The target was phosphopantetheine adenylyltransferase from Euryarchaeota.

Target sequence: MKIMVGGTFDPLHDGHRLLIRRAFDLATPEGTVIIGLTSDSFANRKSHPIHSYADRYRDLVSFIKSLEPETTWEIEELHDQYGSTLDADFDALVVSEETFPVGKNINQKRRERGKPCVEIHMIRCVLAEDGRWISSTRIWRGEIDTHGRLIQQQPQKEGSSDDMRRDVG

Starting binder sequence: MDQEEIFEIAAKYLRGFIVEVYYDPKGDEYNVKIYEEGGKHVVTLKVTPDIDPKELEKLLKEAKKEKKILRKQ

A model of the two together, with the target as the first chain:
């Protein structure tokens, strides 16, 4: 089976690791995994700094090699949210609950182009210790690490500005 | 029910597990795949699109009991 999964992967966190692991499992034993990695220009949409494509590529490759995959794999640079998914022959796309709408749009656009639809494997977003999703923004803010563990913070001098629960710890 | 609705019910019932849902057109059915957080496969449930929410909840409850999913977490 030929399986696709894409993202910015910056920083690479357990939500990303789950999606990639599932893609390799679906492709095993004789398939191929295509990992789409967003270009710097497409990834630079704001709110927080994004590491360069080369740095993100290196970290992604390091993780994939640690899985010791049985299948072939490659990384494709993405210049938009679809990459090659509208025209390529492949069997399944792995998405999170957050990115499932992109997968539905892919199949709609494939039908419009006379391409067969692909399987969309929707996987639960990974939760941090506080029961909220792991996100790159929360990691950049210093709220959680890449495994979703809460980072201990000193109380804010202006009182609690967040409506966070205290029961995590 | 559609894929999102099936996913939401399964994910709610199976907190602490990895839930993966996809449609298989060959069998005209959804596959609800359940894994432990470490990646160990627990069970795959096959449900038709015409299942109603209460039937899906009953199926998930029975699967938890039979596969001892509750004892794993």
């Amino acid at each position: 089976m030929k399986i696709m999964v894409g993202g910015t992967f910056d920083p690479l966190h357990d939500g990303h690791r789950l999606l990639i692991r599932r893609a390799f499992d679906l492709a095993t034993p004789e398939g191929t995994v295509i990992i789409g990695l967003t270009s710097d220009s497409f990834a630079n949409r704001k709110s927080h700094p994004i590491h360069s494509y080369a740095d993100r590529y290196r970290d992604l490759v390091s993780f994939i090699k640690s899985l010791e995959p049985e299948t072939t794999w490659e990384i494709e640079e993405l210049h938009d949210q679809y990459g090659s998914t509208l025209d390529a022959d492949f069997d399944a796309l792995v998405v999170s609950e957050e990115t499932f709408p992109v997968g539905k749009n892919i199949n709609q656009k494939r039908r419009e182009r006379g391409k067969p639809c692909v399987e969309i494997h929707m996987i639960r977003c990974v939760l941090a210790e506080d029961g909220r999703w792991i996100s790159s923004t929360r990691i950049w803010r210093g709220e959680i690490d890449t495994h979703g563990r809460l980072i201990q913070q000193q109380p804010q001098k202006e009182g609690s500005s967040d409506d966070m629960r205290r029961d995590v710890g | 029910m559609d894929q999102e609705e099936i996913f939401e019910i399964a994910a709610k019932y199976l907190r602490g597990f990895i839930v993966e849902v996809y449609y298989d057109p060959k069998g005209d059915e959804y596959n609800v795949k359940i894994y432990e957080e470490g990646g160990k496969h627990v069970v795959t449930l096959k449900v038709t699109p015409d299942i109603d929410p209460k039937e899906l909840e009953k199926l998930l409850k029975e699967a938890k009991k039979e596969k001892k999913i509750l004892r794993k977490q």

All structures and binding effects described here, however plausible, were computed rather than measured.

## Variant 1: Val19Trp

Val19Trp, in the binder's first strand, gave a predicted loss of affinity. Val19 had formed a backbone-to-backbone hydrogen bond with target Arg124; tryptophan packed against that arginine but lacked the bond. The bulky indole may have kept the two main chains from pairing. The starting design remained the parent sequence.

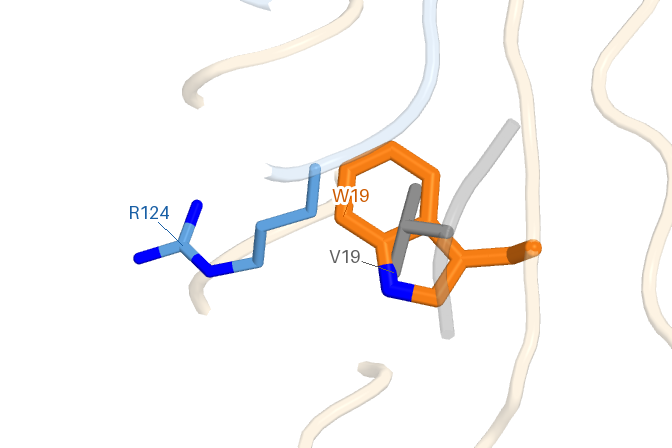
Binder Val19Trp beside target Arg124, with the old side chain in gray, the new one in orange and the target in blue. These views use one predicted model apiece and draw its polar contacts as dashes; only those that persist from model to model count as bonds in the text.

## Variant 2: Val19Ile

With Val19Ile, predicted binding was stronger. Isoleucine kept the backbone hydrogen bond to target Arg124 and also packed against that residue. Like valine, it is β-branched and suits a strand, so its extra carbon probably added contact without disturbing the main chain. This variant became the parent sequence.

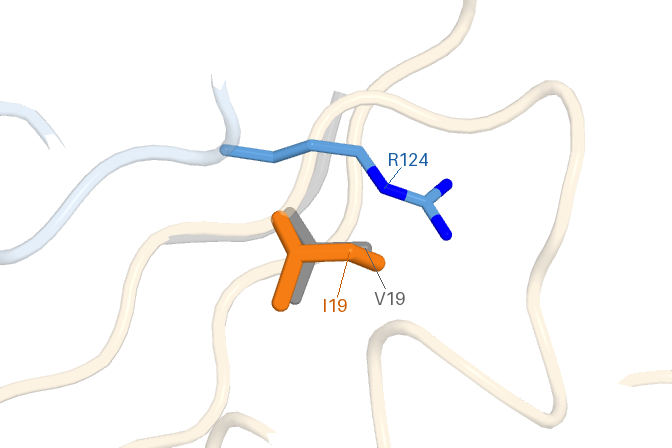
Binder Val19Ile next to target Arg124.

## Variant 3: Leu14Lys + Glu20Ile

Leu14Lys + Glu20Ile was expected to reduce affinity sharply. The complex could not be modelled reliably, so the new contacts were unknown. In the parent sequence, loop residue Leu14 made a backbone hydrogen bond to target Arg124. Strand residue Glu20 formed a salt bridge with target Arg22, hydrogen-bonded to His121 and packed against His121 and Ile123. Isoleucine can make neither polar interaction, and lysine may have been repelled by Arg124, but their effects could not be separated. Both were discarded.

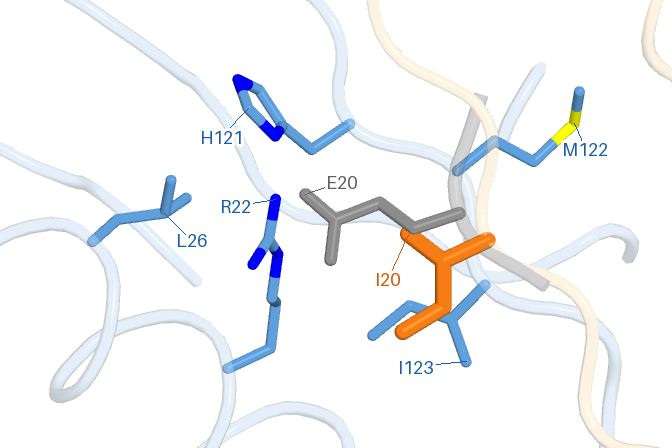
Binder Glu20Ile with target Arg22, Leu26, His121, Met122 and Ile123.

## Variant 4: Gln3Leu + Ala11Trp + Val21Tyr

Gln3Leu + Ala11Trp + Val21Tyr produced a large predicted loss and was rejected. In the first helix, Leu3 touched target Met122 but lost glutamine's packing on Phe100 and hydrogen bond to the Ile120 backbone. Trp11 lay against target Leu127, without alanine's backbone bond to Arg124. On the strand, Tyr21 kept the backbone pairing with target Met122 and packed on it and Phe100.

The binder shifted, perhaps to accommodate the two larger rings. It gained contacts with target Ile120 and Cys117, but binder Glu4 lost its hold on target Phe100 and Lys104, and binder Phe7 left target Glu97.

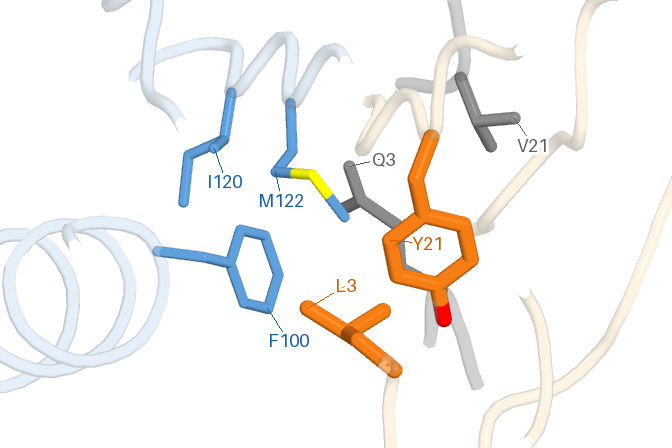
Binder Val21Tyr and Gln3Leu with target Phe100, Ile120 and Met122.

## Variant 5: Leu14Asn + Arg15Ser

The loop substitutions Leu14Asn + Arg15Ser left predicted binding essentially unchanged. Asn14 retained the backbone hydrogen bond to target Arg124, which needs no particular side chain, and Ser15 only grazed that residue, as Arg15 had. Neither was carried forward.

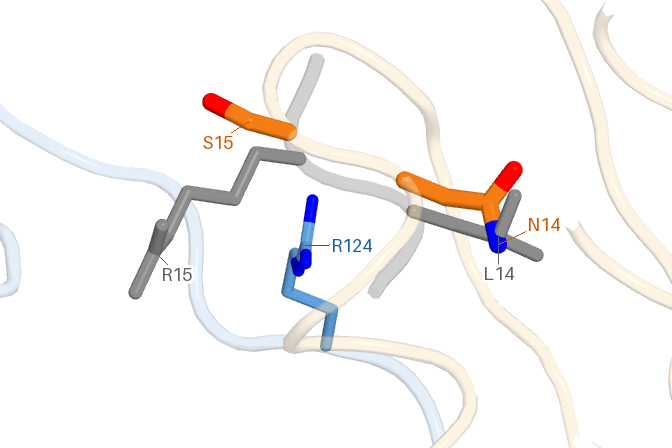
Binder Leu14Asn and Arg15Ser near target Arg124.

## Variant 6: Asp24Glu + Tyr35Met

Asp24Glu + Tyr35Met was expected to enhance affinity and became the parent sequence. On the binder's second strand, Tyr35 had both packed against and hydrogen-bonded to target Arg22, whereas methionine only packed. Glu24, like the aspartate before it, sat close to the like-charged target Glu119. Flexible methionine may have fitted better along the arginine, but the contacts did not clearly explain the gain, and neither substitution was tested alone.

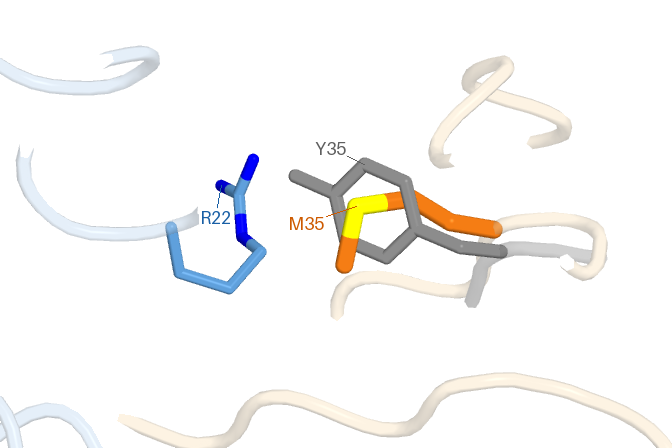
Binder Tyr35Met beside target Arg22.

## Variant 7: Lys33Val + Gly39Leu

Lys33Val + Gly39Leu had little effect on predicted affinity. Valine removed a positive charge from the second strand near target Arg22 and made only marginal contact there. In a loop where glycine had no stable contact, Leu39 packed against target Leu18, Arg21 and Arg22. Binder Ile19, however, stopped packing on target Arg124, which may have offset these changes. The parent sequence was retained.

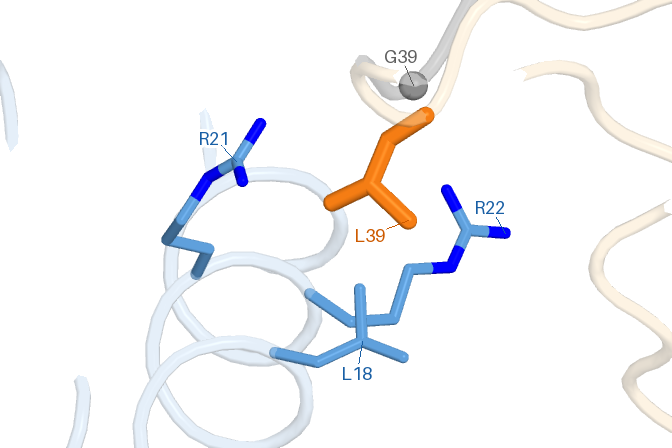
Binder Gly39Leu with target Leu18, Arg21 and Arg22.

## Variant 8: Pro25Leu

Pro25Leu was expected to bind about as well as the parent sequence and was not kept. The loop proline had no consistent contact with the target. Leucine reached target Cys117 and Val118, and binder Glu24 no longer lay close to target Glu119. Why these seemingly favorable changes brought no benefit was unclear.

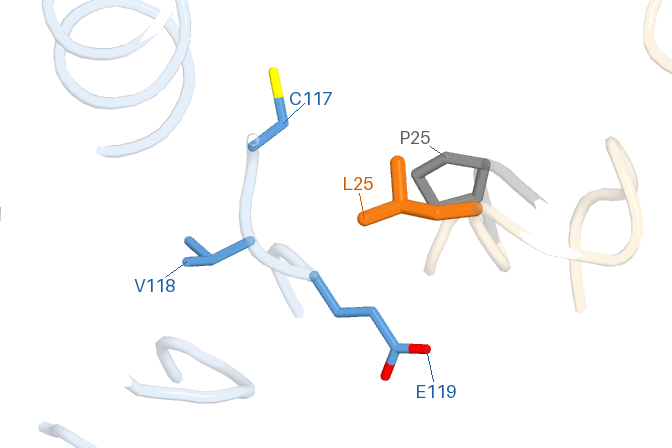
Binder Pro25Leu with target Cys117, Val118 and Glu119.

## Variant 9: Glu4Thr + Leu14Asp + Phe17Glu

Predicted binding was much weaker with Glu4Thr + Leu14Asp + Phe17Glu. Glu4 had packed on target Phe100 and formed a salt bridge with Lys104; the short, neutral threonine lost the bridge and only brushed Phe100 and Met122. Asp14 gained a salt bridge with target Arg124, but the backbone hydrogen bonds to that arginine from binder positions 11, 14 and 17 disappeared. The new ion pair apparently could not compensate for the combined losses, and the variant was dropped.

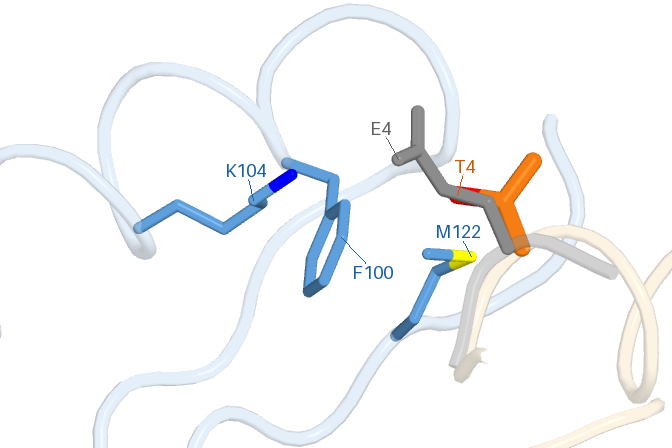
Binder Glu4Thr with target Phe100, Lys104 and Met122.

## Variant 10: Glu4Phe + Arg15Asp + Glu20Tyr

Glu4Phe + Arg15Asp + Glu20Tyr was expected to be a far weaker binder and was set aside. No dependable binding geometry emerged. Arg15 had scarcely contacted the target, whereas Glu4 and Glu20 had paired with target Lys104 and Arg22, respectively. Exchanging both carboxylates for bulky, uncharged rings was a plausible cause, although no substitution was isolated.

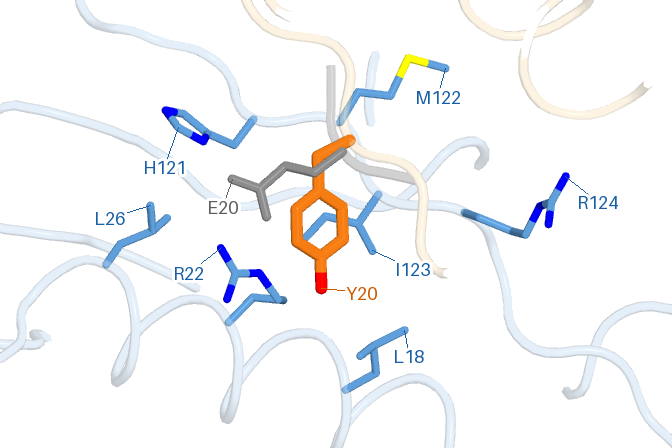
Binder Glu20Tyr, overlaid on the parent sequence's pose, among target Leu18, Arg22, Leu26 and His121 to Arg124.

## Variant 11: Ile19Val + Tyr22Leu + Glu24Leu

A large predicted loss followed Ile19Val + Tyr22Leu + Glu24Leu, all in the first strand. Val19 kept its backbone bond to target Arg124 but gave up the packing, reversing the earlier predicted gain. Leu22 still contacted target Glu119 and His121, though without an aromatic ring, and Leu24 removed the like charge near Glu119.

Elsewhere, binder Met35 lost contact with target Arg22, while binder Ala11, Tyr23 and Pro25 gained contacts with target Arg124, Ile120 and Cys117, respectively. These changes did not fully explain the size of the loss. The parent sequence was kept.

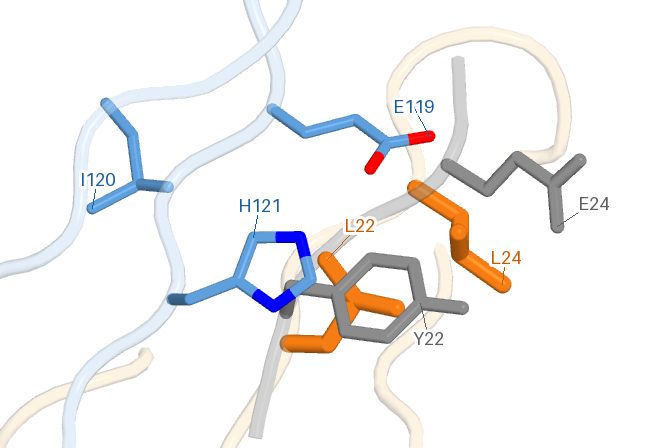
Binder Tyr22Leu and Glu24Leu with target Glu119, Ile120 and His121.

## Variant 12: Leu14Phe + Glu20Gln + Tyr23Glu

Leu14Phe + Glu20Gln + Tyr23Glu was expected to reduce affinity greatly and was discarded. Gln20 preserved the hydrogen bond to target His121 and packing on Ile123, but the neutral amide could not form the salt bridge with Arg22. Binder positions 14 and 17 lost their backbone bonds to target Arg124. Glu23 remained peripheral, and binder Glu8 came near the like-charged target Glu97. The result suggested that the charge at position 20 mattered, without separating it from the other changes.

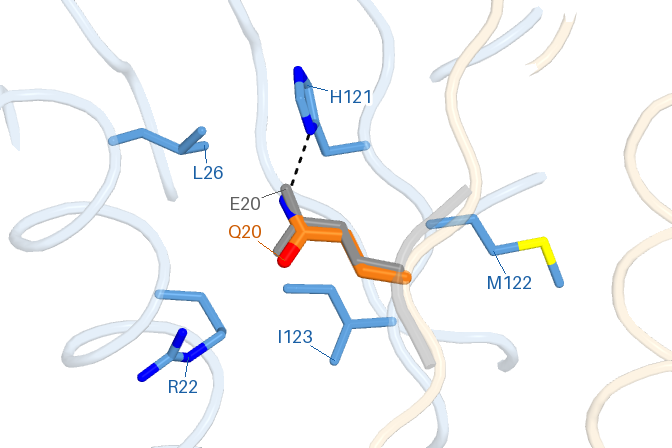
Binder Glu20Gln with target Arg22, Leu26, His121, Met122 and Ile123.

## Variant 13: Glu4Tyr + Phe7His + Val21Phe

For Glu4Tyr + Phe7His + Val21Phe, predicted binding was far weaker, and the binder could not be placed with confidence. Phe7 had packed against target Glu97, Met122, Ile123 and Arg124, a site that may suit polar histidine poorly. Tyr4 removed the charge that paired with target Lys104, and Phe21 added bulk where the strand paired with target Met122. Any of these could have contributed, and none was retained.

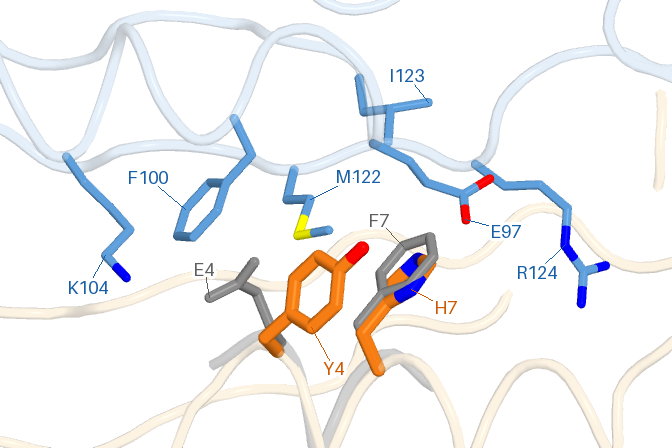
Binder Phe7His and Glu4Tyr, overlaid on the parent sequence's pose, with target Glu97, Phe100, Lys104 and Met122 to Arg124.

## Variant 14: Phe17Tyr

Phe17Tyr made no appreciable difference to predicted affinity. Both residues hydrogen-bonded to target Arg124 through the loop backbone, and the added hydroxyl found no partner on the target. The parent sequence stayed as it was.

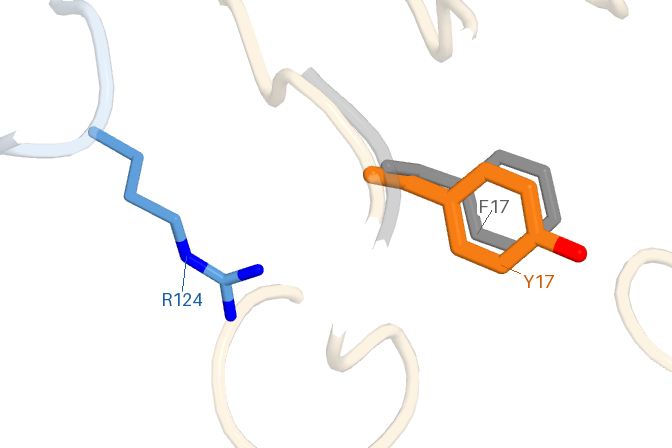
Binder Phe17Tyr near target Arg124.

## Variant 15: Phe7Met + Gly39Leu + Lys67Ala

Phe7Met + Gly39Leu + Lys67Ala gave a predicted gain and became the parent sequence. Met7 kept phenylalanine's contacts with target Glu97, Met122, Ile123 and Arg124. Leu39 added packing on target Arg21 and Asp25, while position 67, in the second helix, made no lasting contact before or after.

Binder Gln3 and Glu4 now packed on target Met122, and Ala11 on Arg124, although the backbone bonds to Arg124 from binder positions 11, 14 and 17 were lost. Flexible methionine may have let the first helix settle more closely. No substitution could be credited alone, and Gly39Leu had earlier been part of a neutral pair.

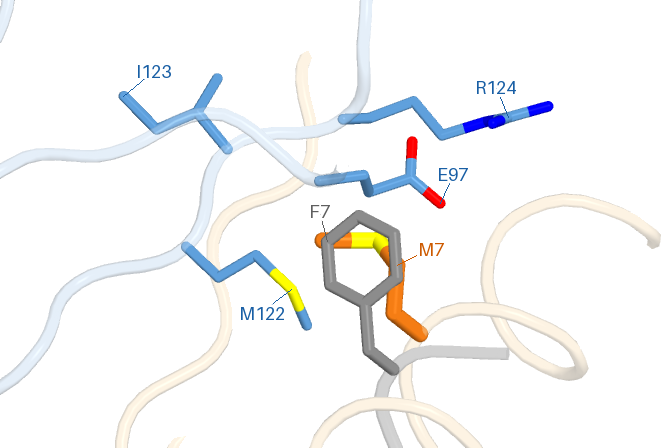
Binder Phe7Met with target Glu97, Met122, Ile123 and Arg124.

## Variant 16: Phe17Tyr + Lys33Val

With Phe17Tyr + Lys33Val, predicted binding was about the same. Position 17 had no stable target contact with either ring, and position 33 only skimmed target Arg22 before and after. Binder Leu39 gained packing on target Arg22, while binder Glu37 lost a backbone hydrogen bond to target Arg21, possibly an even trade. Neither substitution was adopted.

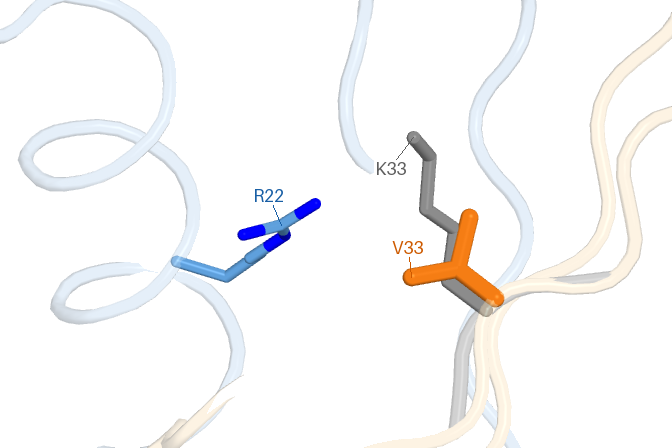
Binder Lys33Val near target Arg22.

## Final design and interface preferences

Variant 15 was the best overall, carrying Phe7Met + Val19Ile + Asp24Glu + Tyr35Met + Gly39Leu + Lys67Ala. Its interface was modelled with confidence, and it was expected to be a much stronger binder than the starting design.

Final binder sequence: MDQEEIMEIAAKYLRGFIIEVYYEPKGDEYNVKIMEEGLKHVVTLKVTPDIDPKELEKLLKEAKKEAKILRKQ

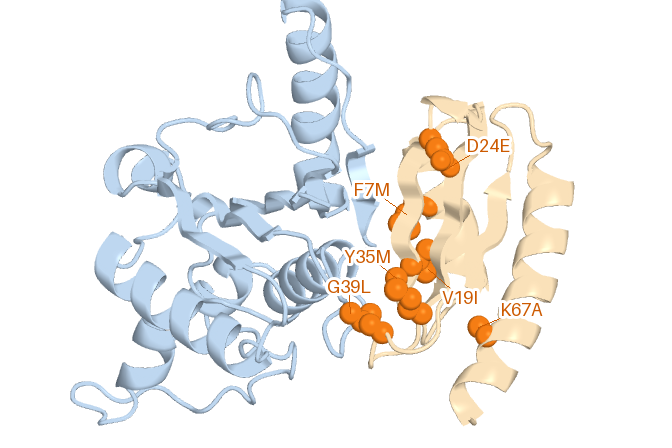
The final complex, with the target in pale blue, the binder in pale orange and side chains that differ from the start as orange spheres.

The predictions favored a binder strand paired with the target's main chain, position 19 with Arg124 and position 21 with Met122. Compact β-branched residues suited both, with isoleucine preferred at 19. Glutamate was favored at binder positions 4 and 20, opposite target Lys104 and Arg22; every variant replacing either showed a large predicted loss, though always alongside other substitutions.

The preferred packing came from binder Gln3 against target Phe100, nonpolar Met7 against Met122 to Arg124, small Ala11 against Arg124, and Tyr22 against Glu119 and His121. Binder Ile18, Met35 and Leu39 added nonpolar contact with the target helix bearing Leu18, Arg21, Arg22 and Asp25.

The predictions disfavored tryptophan at binder position 19 and, less directly, large rings at 11 or 21 and histidine at 7. Extra contacts at the periphery did not ensure a predicted gain when they came at the expense of the central backbone pairing, packing or salt bridges.